# Reading a Minibinder's Interface on a DUF1963 Protein from Barnesiella

## The surface being covered

The target is a DUF1963 domain-containing protein from Barnesiella. The binder, a 70-residue helical minibinder, covers a mixed patch of it. Trp185 offers a broad aromatic surface, and Leu138 and Ala139 add a greasy ledge. Glu142, Asp150 and Asp171 make the area acidic, with one basic residue, Lys135, close by.

Target sequence: METKSPVYIHLGEAVENPPVGSSHWFGYPDLPPDVEIPQIEEGGESYALTLVCQINLSELPLQPAQKGLLLFFADIAYYGGHWDEPSIGSDISDNRVCRVVYVPAEKMGTLVSCREYFFEQDEPKAIGLIFNREKPTLAEPELQLFGRTDHLEWEDWPSPCEGWQLLLMMDSMSGADYSYNFIDWGVLCFLIECEALERKDFSNVKTIILST

The starting binder meets this patch mostly with helix 4, helped by helices 2 and 3.

Starting binder sequence: GVEERLQAIFDRLEGDPPILAMVRAIVEDLTPDERARLVRAYNELGPSTPDDIARVVASFAREVRRERAQ

Backbone model:
């Protein structure tokens, strides 16, 4: 599949109860029953990583067509206002603080909503997504799947980035029930080795926040 | 002119020192043509809050850096 060019993600409407396995930003993850929501441990307590988004691959404009669900989790509650928690910083982070879960096509029928584990009134509503090749305007947050790492012109690129590409980029963004400011209106990047993406191996995804 | 319009943006941000500092640093690094582009984009979009202004300016800066990398 062609992944050196980005697939842009545009926010649609907030959705109260999205169909299980549909694409959405925020909201609650859909997972097979034997897959636990990724956790991080801090001071003897376990905390669920934040669902950034889940992406139904059949909705993407890719050739050949893809199937399955990708779920992106990251330790970003700090940037959403939970300032007493740890967070991803401006250094390349290991996969303790992020996790990408791939649900292959044959497991899609087993998905169950994880809503009951996160049911609190301050959780952001799921937001429907539109995927295309049209770059967002400056009025929209810049959200994308795939692409090159061309945002790095003014920083030393950490050494593991040769042979790596962008998997997901999340701009700082705010709305009615959420506000994420990555350090200085920066972006959160999920990075993957090009060959790992070709194999659909998401076990070694790394994250970095790039600010101003 | 362009500088007067940039000063108007800065004036709107005086109540938010962290955003103002970020926006000033970005503008200082822009060429005159890039500053004019920013002013046009800002006027066309009409961001209404300091957070919206910050997002527009930061997004513009990222676009400029992408262009410079090509």
């Amino acid at each position: 599949m062609e992944t050196k060019s980005p697939v842009y993600i545009h926010l649609g409407e907030a959705v109260e109860n999205p169909p299980v396995g549909s694409s959405h930003w925020f909201g609650y993850p859909d997972l097979p029953p034997d897959v636990e929501i990724p956790q991080i441990e801090e001071g003897g307590e376990s905390y669920a990583l934040t669902l950034v988004c889940q992406i139904n691959l059949s909705e993407l404009p890719l050739q050949p067509a893809q199937k399955g669900l990708l779920l992106f989790f990251a330790d970003i509650a700090y940037y959403g206002g939970h300032w007493d928690e740890p967070s991803i910083g401006s250094d390349i982070s290991d996969n303790r603080v992020c996790r990408v879960v791939y649900v292959p096509a044959e497991k899609m029928g087993t998905l169950v909503s994880c809503r009951e584990y996160f049911f609190e009134q301050d959780e952001p509503k799921a937001i429907g997504l539109i995927f295309n090749r049209e770059k967002p305007t400056l009025a929209e947050p810049e959200l994308q799947l795939f692409g090159r790492t061309d945002h790095l012109e003014w920083e030393d690129w950490p050494s593991p980035c040769e042979g790596w590409q962008l998997l997901l980029m999340m701009d700082s963004m705010s709305g009615a029930d959420y506000s994420y400011n990555f350090i200085d209106w920066g972006v959160l990047c999920f990075l993957i080795e090009c060959e790992a993406l070709e194999r659909k191996d998401f076990s070694n995804v790394k994250t970095i926040i790039l600010s101003t | 002119g362009v500088e007067e319009r940039l000063q108007a943006i800065f004036d709107r941000l005086e109540g938010d020192p962290p955003i103002l500092a970020m926006v000033r640093a970005i503008v200082e690094d822009l060429t005159p043509d890039e500053r004019a582009r920013l002013v046009r984009a800002y006027n066309e979009l009409g961001p209404s809050t300091p957070d919206d202004i910050a997002r527009v300016v930061a997004s513009f800066a990222r676009e400029v850096r992408r262009e410079r990398a090509q």

The structures are models, and every outcome below is a computed shift in binding that nobody has measured. Each candidate is compared with the template, the best design so far.

## Helix 4 against the acidic patch

What happens if helix 4 takes Asp51→Glu and Arg66→Val together? Computed binding goes down sharply, and the template stays as it was. Arg66 had formed salt bridges with the target's Glu142 and Asp150; Val66 only rests against Asp150. Glu51 just grazes Ser174 and Trp185, where Asp51 had packed against Trp185. Losing a positive charge beside two acids probably hurts, though the pair can't be separated.

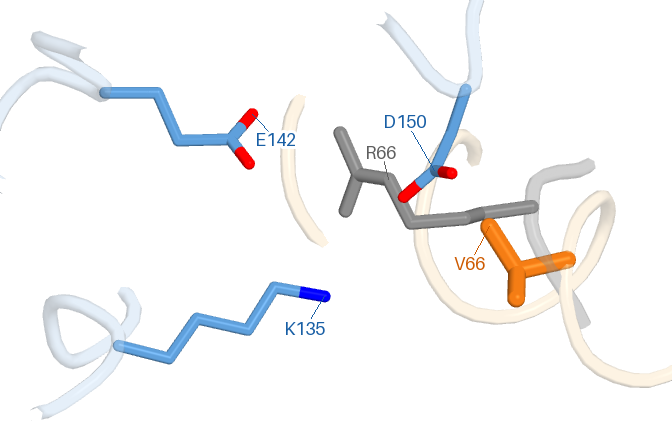
Arg66→Val near the target's Lys135, Glu142 and Asp150, with the old side chain in gray, the new one in orange and the target's residues in blue. Each close-up shows one of several predicted models, with close polar atoms joined by dashes; the description keeps to bonds found in a majority of the models.

Could a different ring do the job at position 66? The next candidate pairs Arg66→His with Ala58→Gln, and it is predicted to be highly damaging. The template is kept. Ala58 had lightly touched the target's Trp185, while Arg66 held its two acids. The model places neither new side chain reliably, so new contacts can't be read. One plausible reason is that histidine, often uncharged, is a weak substitute for arginine here.

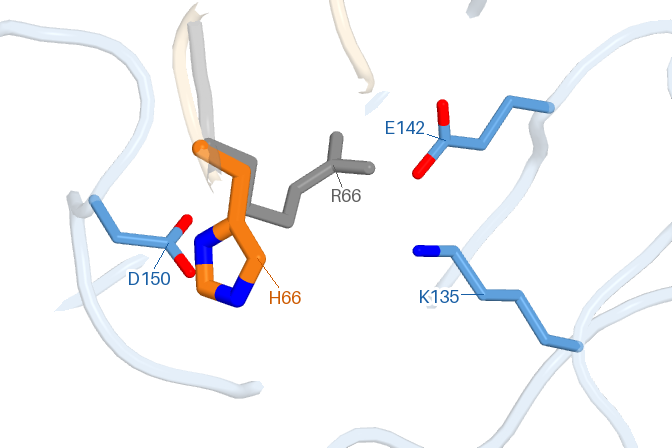
Arg66→His laid onto the earlier design's pose, with the target's Lys135, Glu142 and Asp150.

Do the neighboring charges matter too? With Arg62→Gln and Glu63→His, the candidate is a far poorer predicted binder, so neither edit is kept. In the template, Arg62 bridges to the target's Glu142 and Asp171 and lies against Val187, while Glu63 pairs with Lys135. The replacements have no dependable modelled position. Neutral glutamine can't form Arg62's salt bridges, and histidine lacks the negative charge that suits Lys135, which may explain the fall.

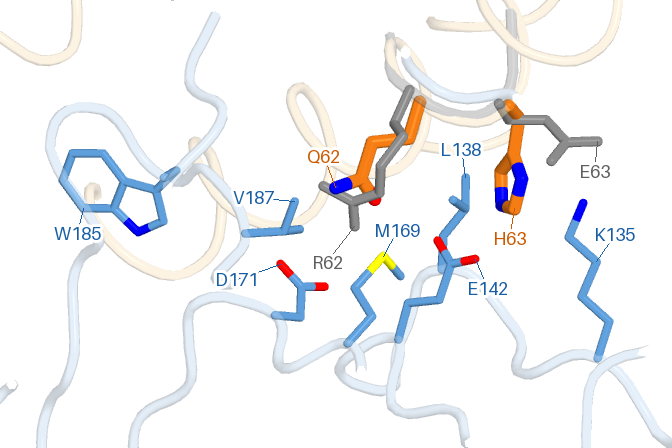
Arg62→Gln and Glu63→His laid onto the earlier design's pose, with the target's Lys135, Glu142 and Asp171 among the residues drawn.

What if Arg62→Asn is combined with Asp51→Gly? Predicted affinity falls steeply again, and the template is unchanged. Asp51 had packed on the target's Trp185, and glycine has no side chain to replace that contact. Asn62 is shorter than arginine and carries no charge, so it can't bridge to Glu142 and Asp171. Either loss could contribute, and the model gives no trustworthy placement for the new residues.

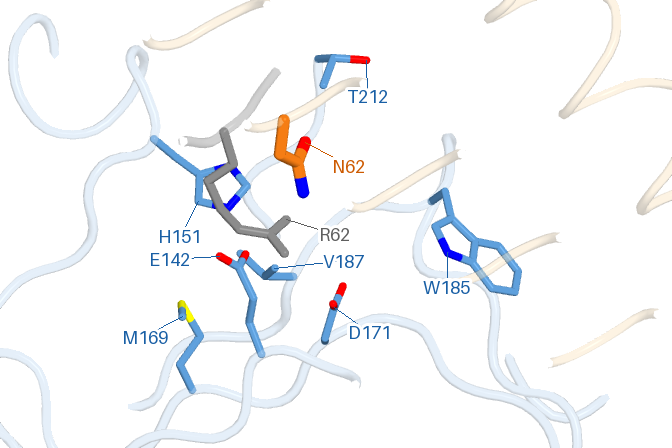
Arg62→Asn near the target's Glu142, Asp171 and Val187.

## Helix 3, at position 43

Can an edit away from the contact surface matter? Asn43→Asp, on helix 3, is predicted to be advantageous, and it is carried forward into the template. Neither the old asparagine nor the new aspartate keeps a steady contact with the target. The interface therefore doesn't explain the gain.

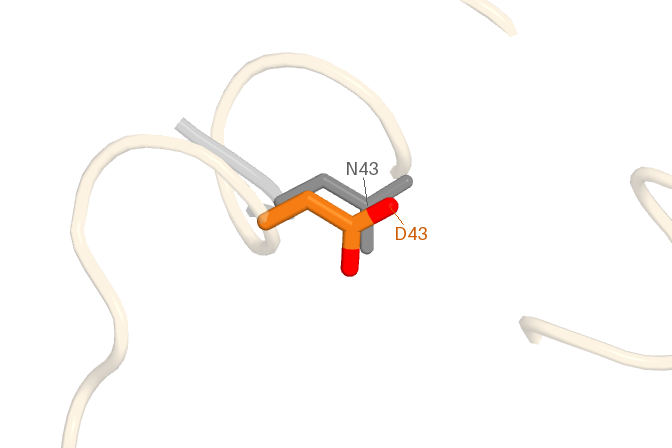
Asn43→Asp on helix 3, with no target residue close enough to be drawn.

## Helix 4 beside Lys135

Would a large aromatic at position 63 pay off if position 66 also turned acidic? The candidate with Glu63→Trp and Arg66→Glu shows a large drop in computed binding, and the template stands. Trp63 does find new partners, packing on the target's Thr137 and Leu138 and hydrogen bonding to Glu142. But the salt bridge from Glu63 to Lys135 is gone, and so are those Arg66 made to Glu142 and Asp150. Glu66 now sits by Asp150, acid near acid, a likely source of repulsion. On helix 2, Met22 and Ile26 also lose their packing on Thr212.

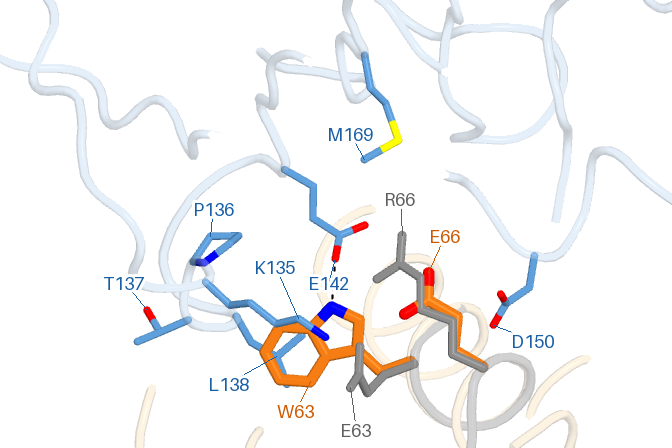
Glu63→Trp and Arg66→Glu, with the target's Lys135, Leu138, Glu142 and Asp150 among the residues drawn.

Is tyrosine easier to accommodate at 63, here alongside Ala54→Glu? This pair is predicted to be severely damaging, and both edits are dropped. Ala54 had packed on the target's Trp185, and Glu63 had paired with Lys135. Neither new side chain is confidently placed. Tyrosine lacks the charge to pair with Lys135, and glutamate brings charge to an aromatic contact; either may be at fault.

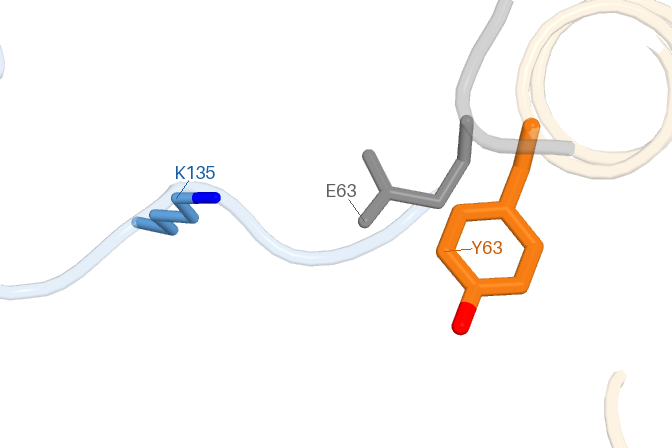
Glu63→Tyr near the target's Lys135.

## Helices 2 and 4 around Trp185

Can position 55 do without its positive charge? With Arg55→Gln on helix 4 and Glu28→Asp on helix 2, computed binding goes up, and both edits join the template. Arg55 had hydrogen bonded to the backbone of the target's Leu138 and Glu140. Gln55 instead packs on Glu140 and Pro141 and hydrogen bonds to Asp171. Nearby, Asp51 gains a hydrogen bond to Ser174, and Ala58 shifts from Thr212 to Trp185, though Met22 loses Trp185. Position 28 has no steady contact before or after. The new polar contacts may help, but the two edits were not tested apart.

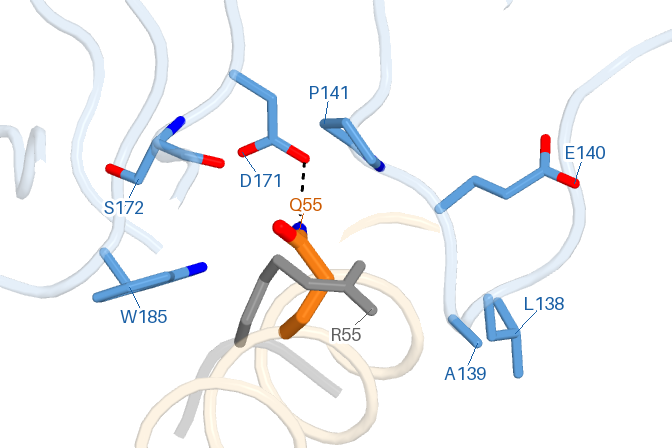
Arg55→Gln, with the target's Leu138, Glu140, Pro141 and Asp171 among the residues drawn.

What does Gln55→Arg do when Ile26→Met comes with it? The candidate is a poorer predicted binder, so the template keeps Gln55 and Ile26. Arg55 recovers its hydrogen bonds to the backbone of the target's Leu138 and Glu140, but the one to Asp171 disappears. Asp51 also loses Ser174, and Ser59 loses its bond to the Leu138 backbone. Met26 only skims Asp184 and Thr212, where Ile26 had packed on Thr212. The lost polar contacts may outweigh those regained, though Met26 could share the blame.

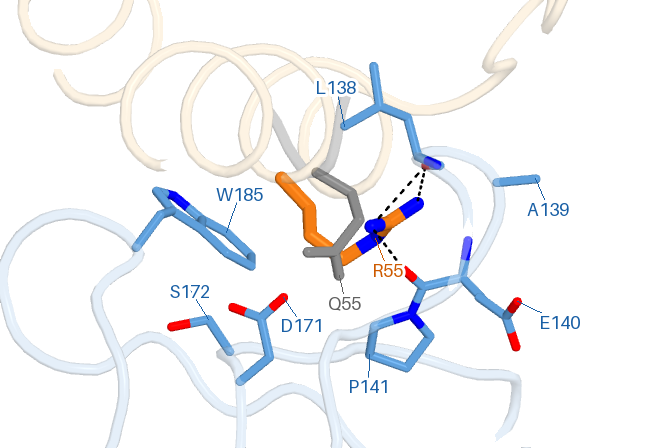
Gln55→Arg, with the target's Leu138, Glu140, Pro141 and Asp171 among the residues drawn.

Does Ala58 have room to grow? Ala58→His, tested alone, sends predicted affinity down by a wide margin, and alanine stays. This happens even though His58 still packs on the target's Trp185 and adds a hydrogen bond to Asp171. Meanwhile, Asp51 and Ala54 lose their packing on Trp185. The larger side chain probably crowds its neighbors.

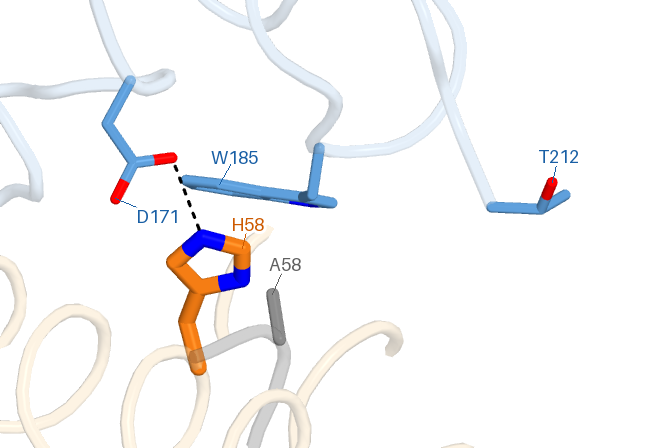
Ala58→His near the target's Asp171, Trp185 and Thr212.

## Position 66 and the helix 2 edge

Is Arg66→His harmful without a companion edit? Alone on the current template, it is still predicted to be strongly damaging, and Arg66 remains. This isolates the substitution: no change at position 58 is needed for a large loss. Arg66 bridges to the target's Glu142 and Asp150, while His66 gets no reliable placement. A weaker positive character fits the result.

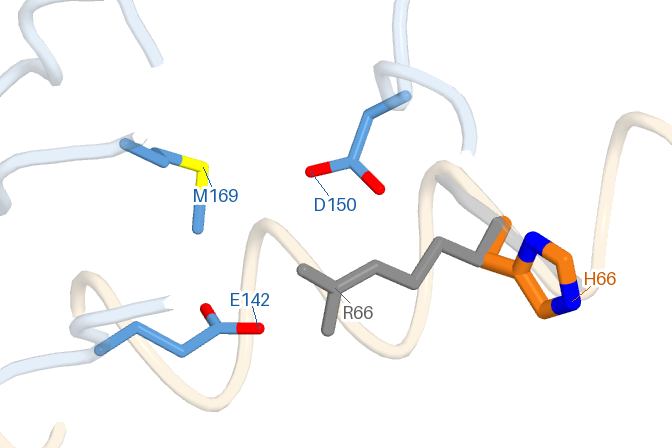
Arg66→His laid onto the earlier design's pose, with the target's Glu142, Asp150 and Met169.

Can helix 2 gain a polar contact while helix 4 gains a greasier one? With Ile26→His and Ala54→Ile, the candidate is a better predicted binder, and both edits are carried forward. His26 keeps the packing on the target's Thr212 and adds a hydrogen bond to the backbone of Asp184. Ile54 still packs on Trp185, now with a larger hydrophobic side chain. Met22 picks up Asn181 and Trp185, while Asp51 lets go of Trp185. Both additions suit their surroundings, but their shares of the gain are unknown.

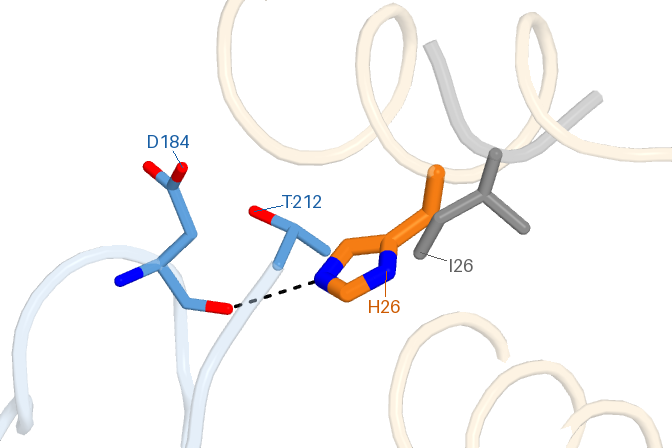
Ile26→His near the target's Asp184 and Thr212.

## Helix 1, helix 3 and the rim of helix 4

Does Val2→Thr on helix 1 register at all? Computed binding stays essentially level, and the template keeps Val2. Neither side chain has a steady contact with the target, which fits the flat result.

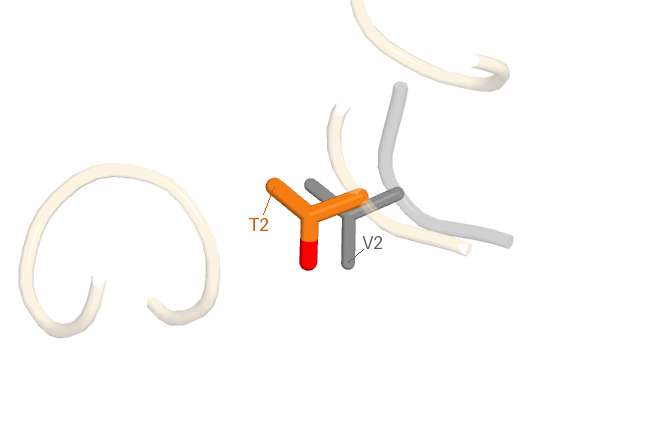
Val2→Thr on helix 1, with no target residue close enough to be drawn.

How much does the size of Leu45 matter on helix 3? Leu45→Val is predicted to be tolerated, with no real change, and leucine is retained. Leu45 packs on the target's Leu138; the smaller Val45 makes only light contact with Leu138 and Ala139. Val56 on helix 4 now packs on Leu138, which may compensate.

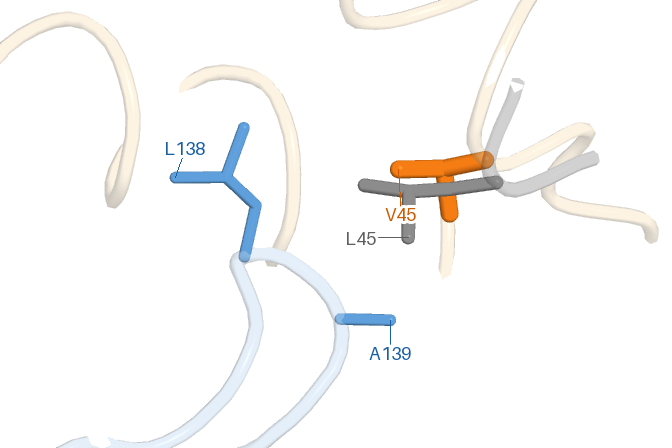
Leu45→Val near the target's Leu138 and Ala139.

Can helix 4 accept Asp51→Gln and Phe60→Glu together? Predicted affinity barely moves, and neither edit is adopted. Gln51 preserves the hydrogen bond to the target's Ser174 and packs on Trp185 instead of Ser174. Glu60 still packs on Leu138, as Phe60 did, though Gln55 loses Pro141. Largely preserved contacts may account for the balance, but opposing effects could also be hidden in the pair.

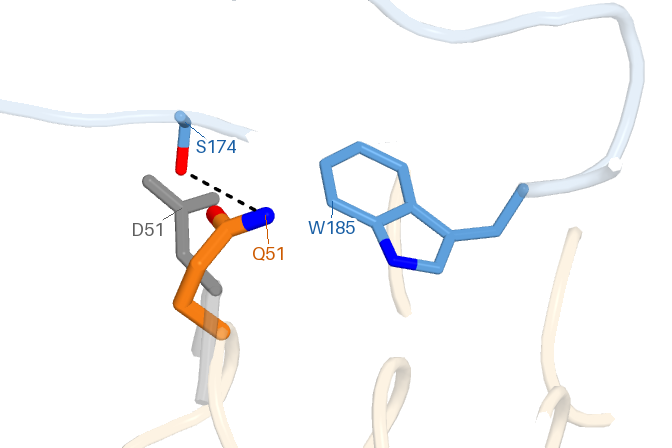
Asp51→Gln near the target's Ser174 and Trp185.

What about Ala41→Val on helix 3 with Arg65→Lys on helix 4? The candidate is predicted to be neutral, and the template is left alone. Position 41 touches the target's Leu138 only lightly with either residue. Arg65 had brushed Glu153 and Thr212; Lys65 hydrogen bonds to the backbone of Ser211. Keeping the positive charge at 65 is a mild change, consistent with the result.

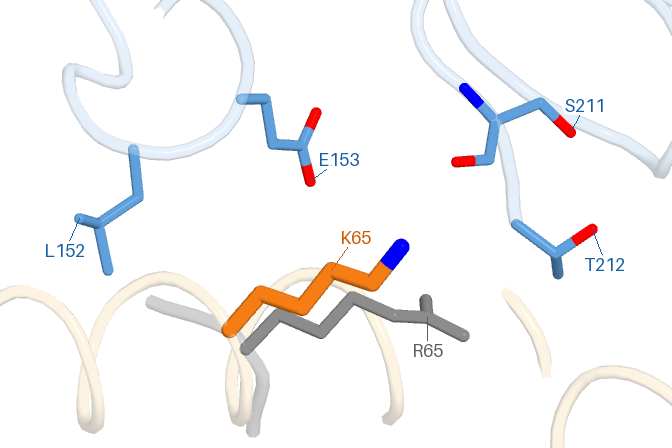
Arg65→Lys near the target's Leu152, Glu153, Ser211 and Thr212.

The overall best is therefore the template carrying Asn43→Asp, Glu28→Asp, Arg55→Gln, Ile26→His and Ala54→Ile, with a large computed improvement over the start.

Final binder sequence: GVEERLQAIFDRLEGDPPILAMVRAHVDDLTPDERARLVRAYDELGPSTPDDIIQVVASFAREVRRERAQ

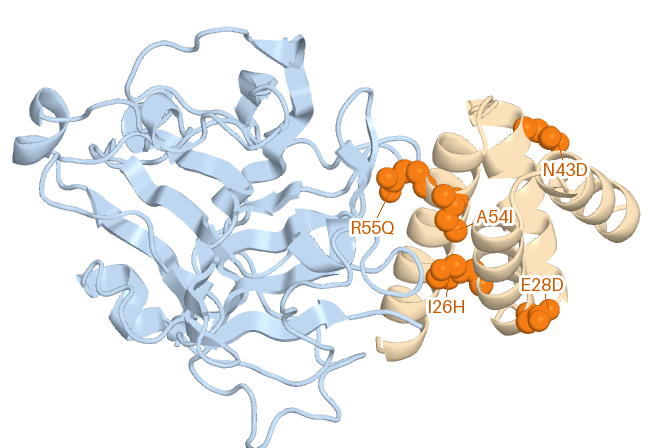
The whole final complex, with the target in pale blue, the binder in pale orange and the side chains that differ from the start as orange spheres.

## What this target wants from a binder

The predictions favor charge matching along helix 4. Arg66 faces the target's Glu142 and Asp150, and every replacement tried there came with a large predicted loss, histidine even on its own. Arg62 appears to need its positive charge for Glu142 and Asp171, and Glu63 its negative charge for Lys135, though their replacements were only tested in pairs.

Around Trp185, the predictions favor a small residue at 58 and are compatible with a hydrophobic one at 54. Polar residues look useful at 26, near the Asp184 backbone, and at 55, near Asp171, but neither was isolated. At 51, a side chain that can reach Ser174 seems sensible: glutamine was tolerated alongside another edit, while glutamate and glycine appeared only in losing pairs.

Positions 2 and 45 tolerate the single changes tried, and 41, 60 and 65 tolerate theirs in combination. Asp43 is favored for reasons the contacts don't show. Above all, the predictions advise against placing acids beside the target's acidic patch, giving up the helix 4 salt bridges, or adding bulk at 58, even when the new side chain finds contacts of its own.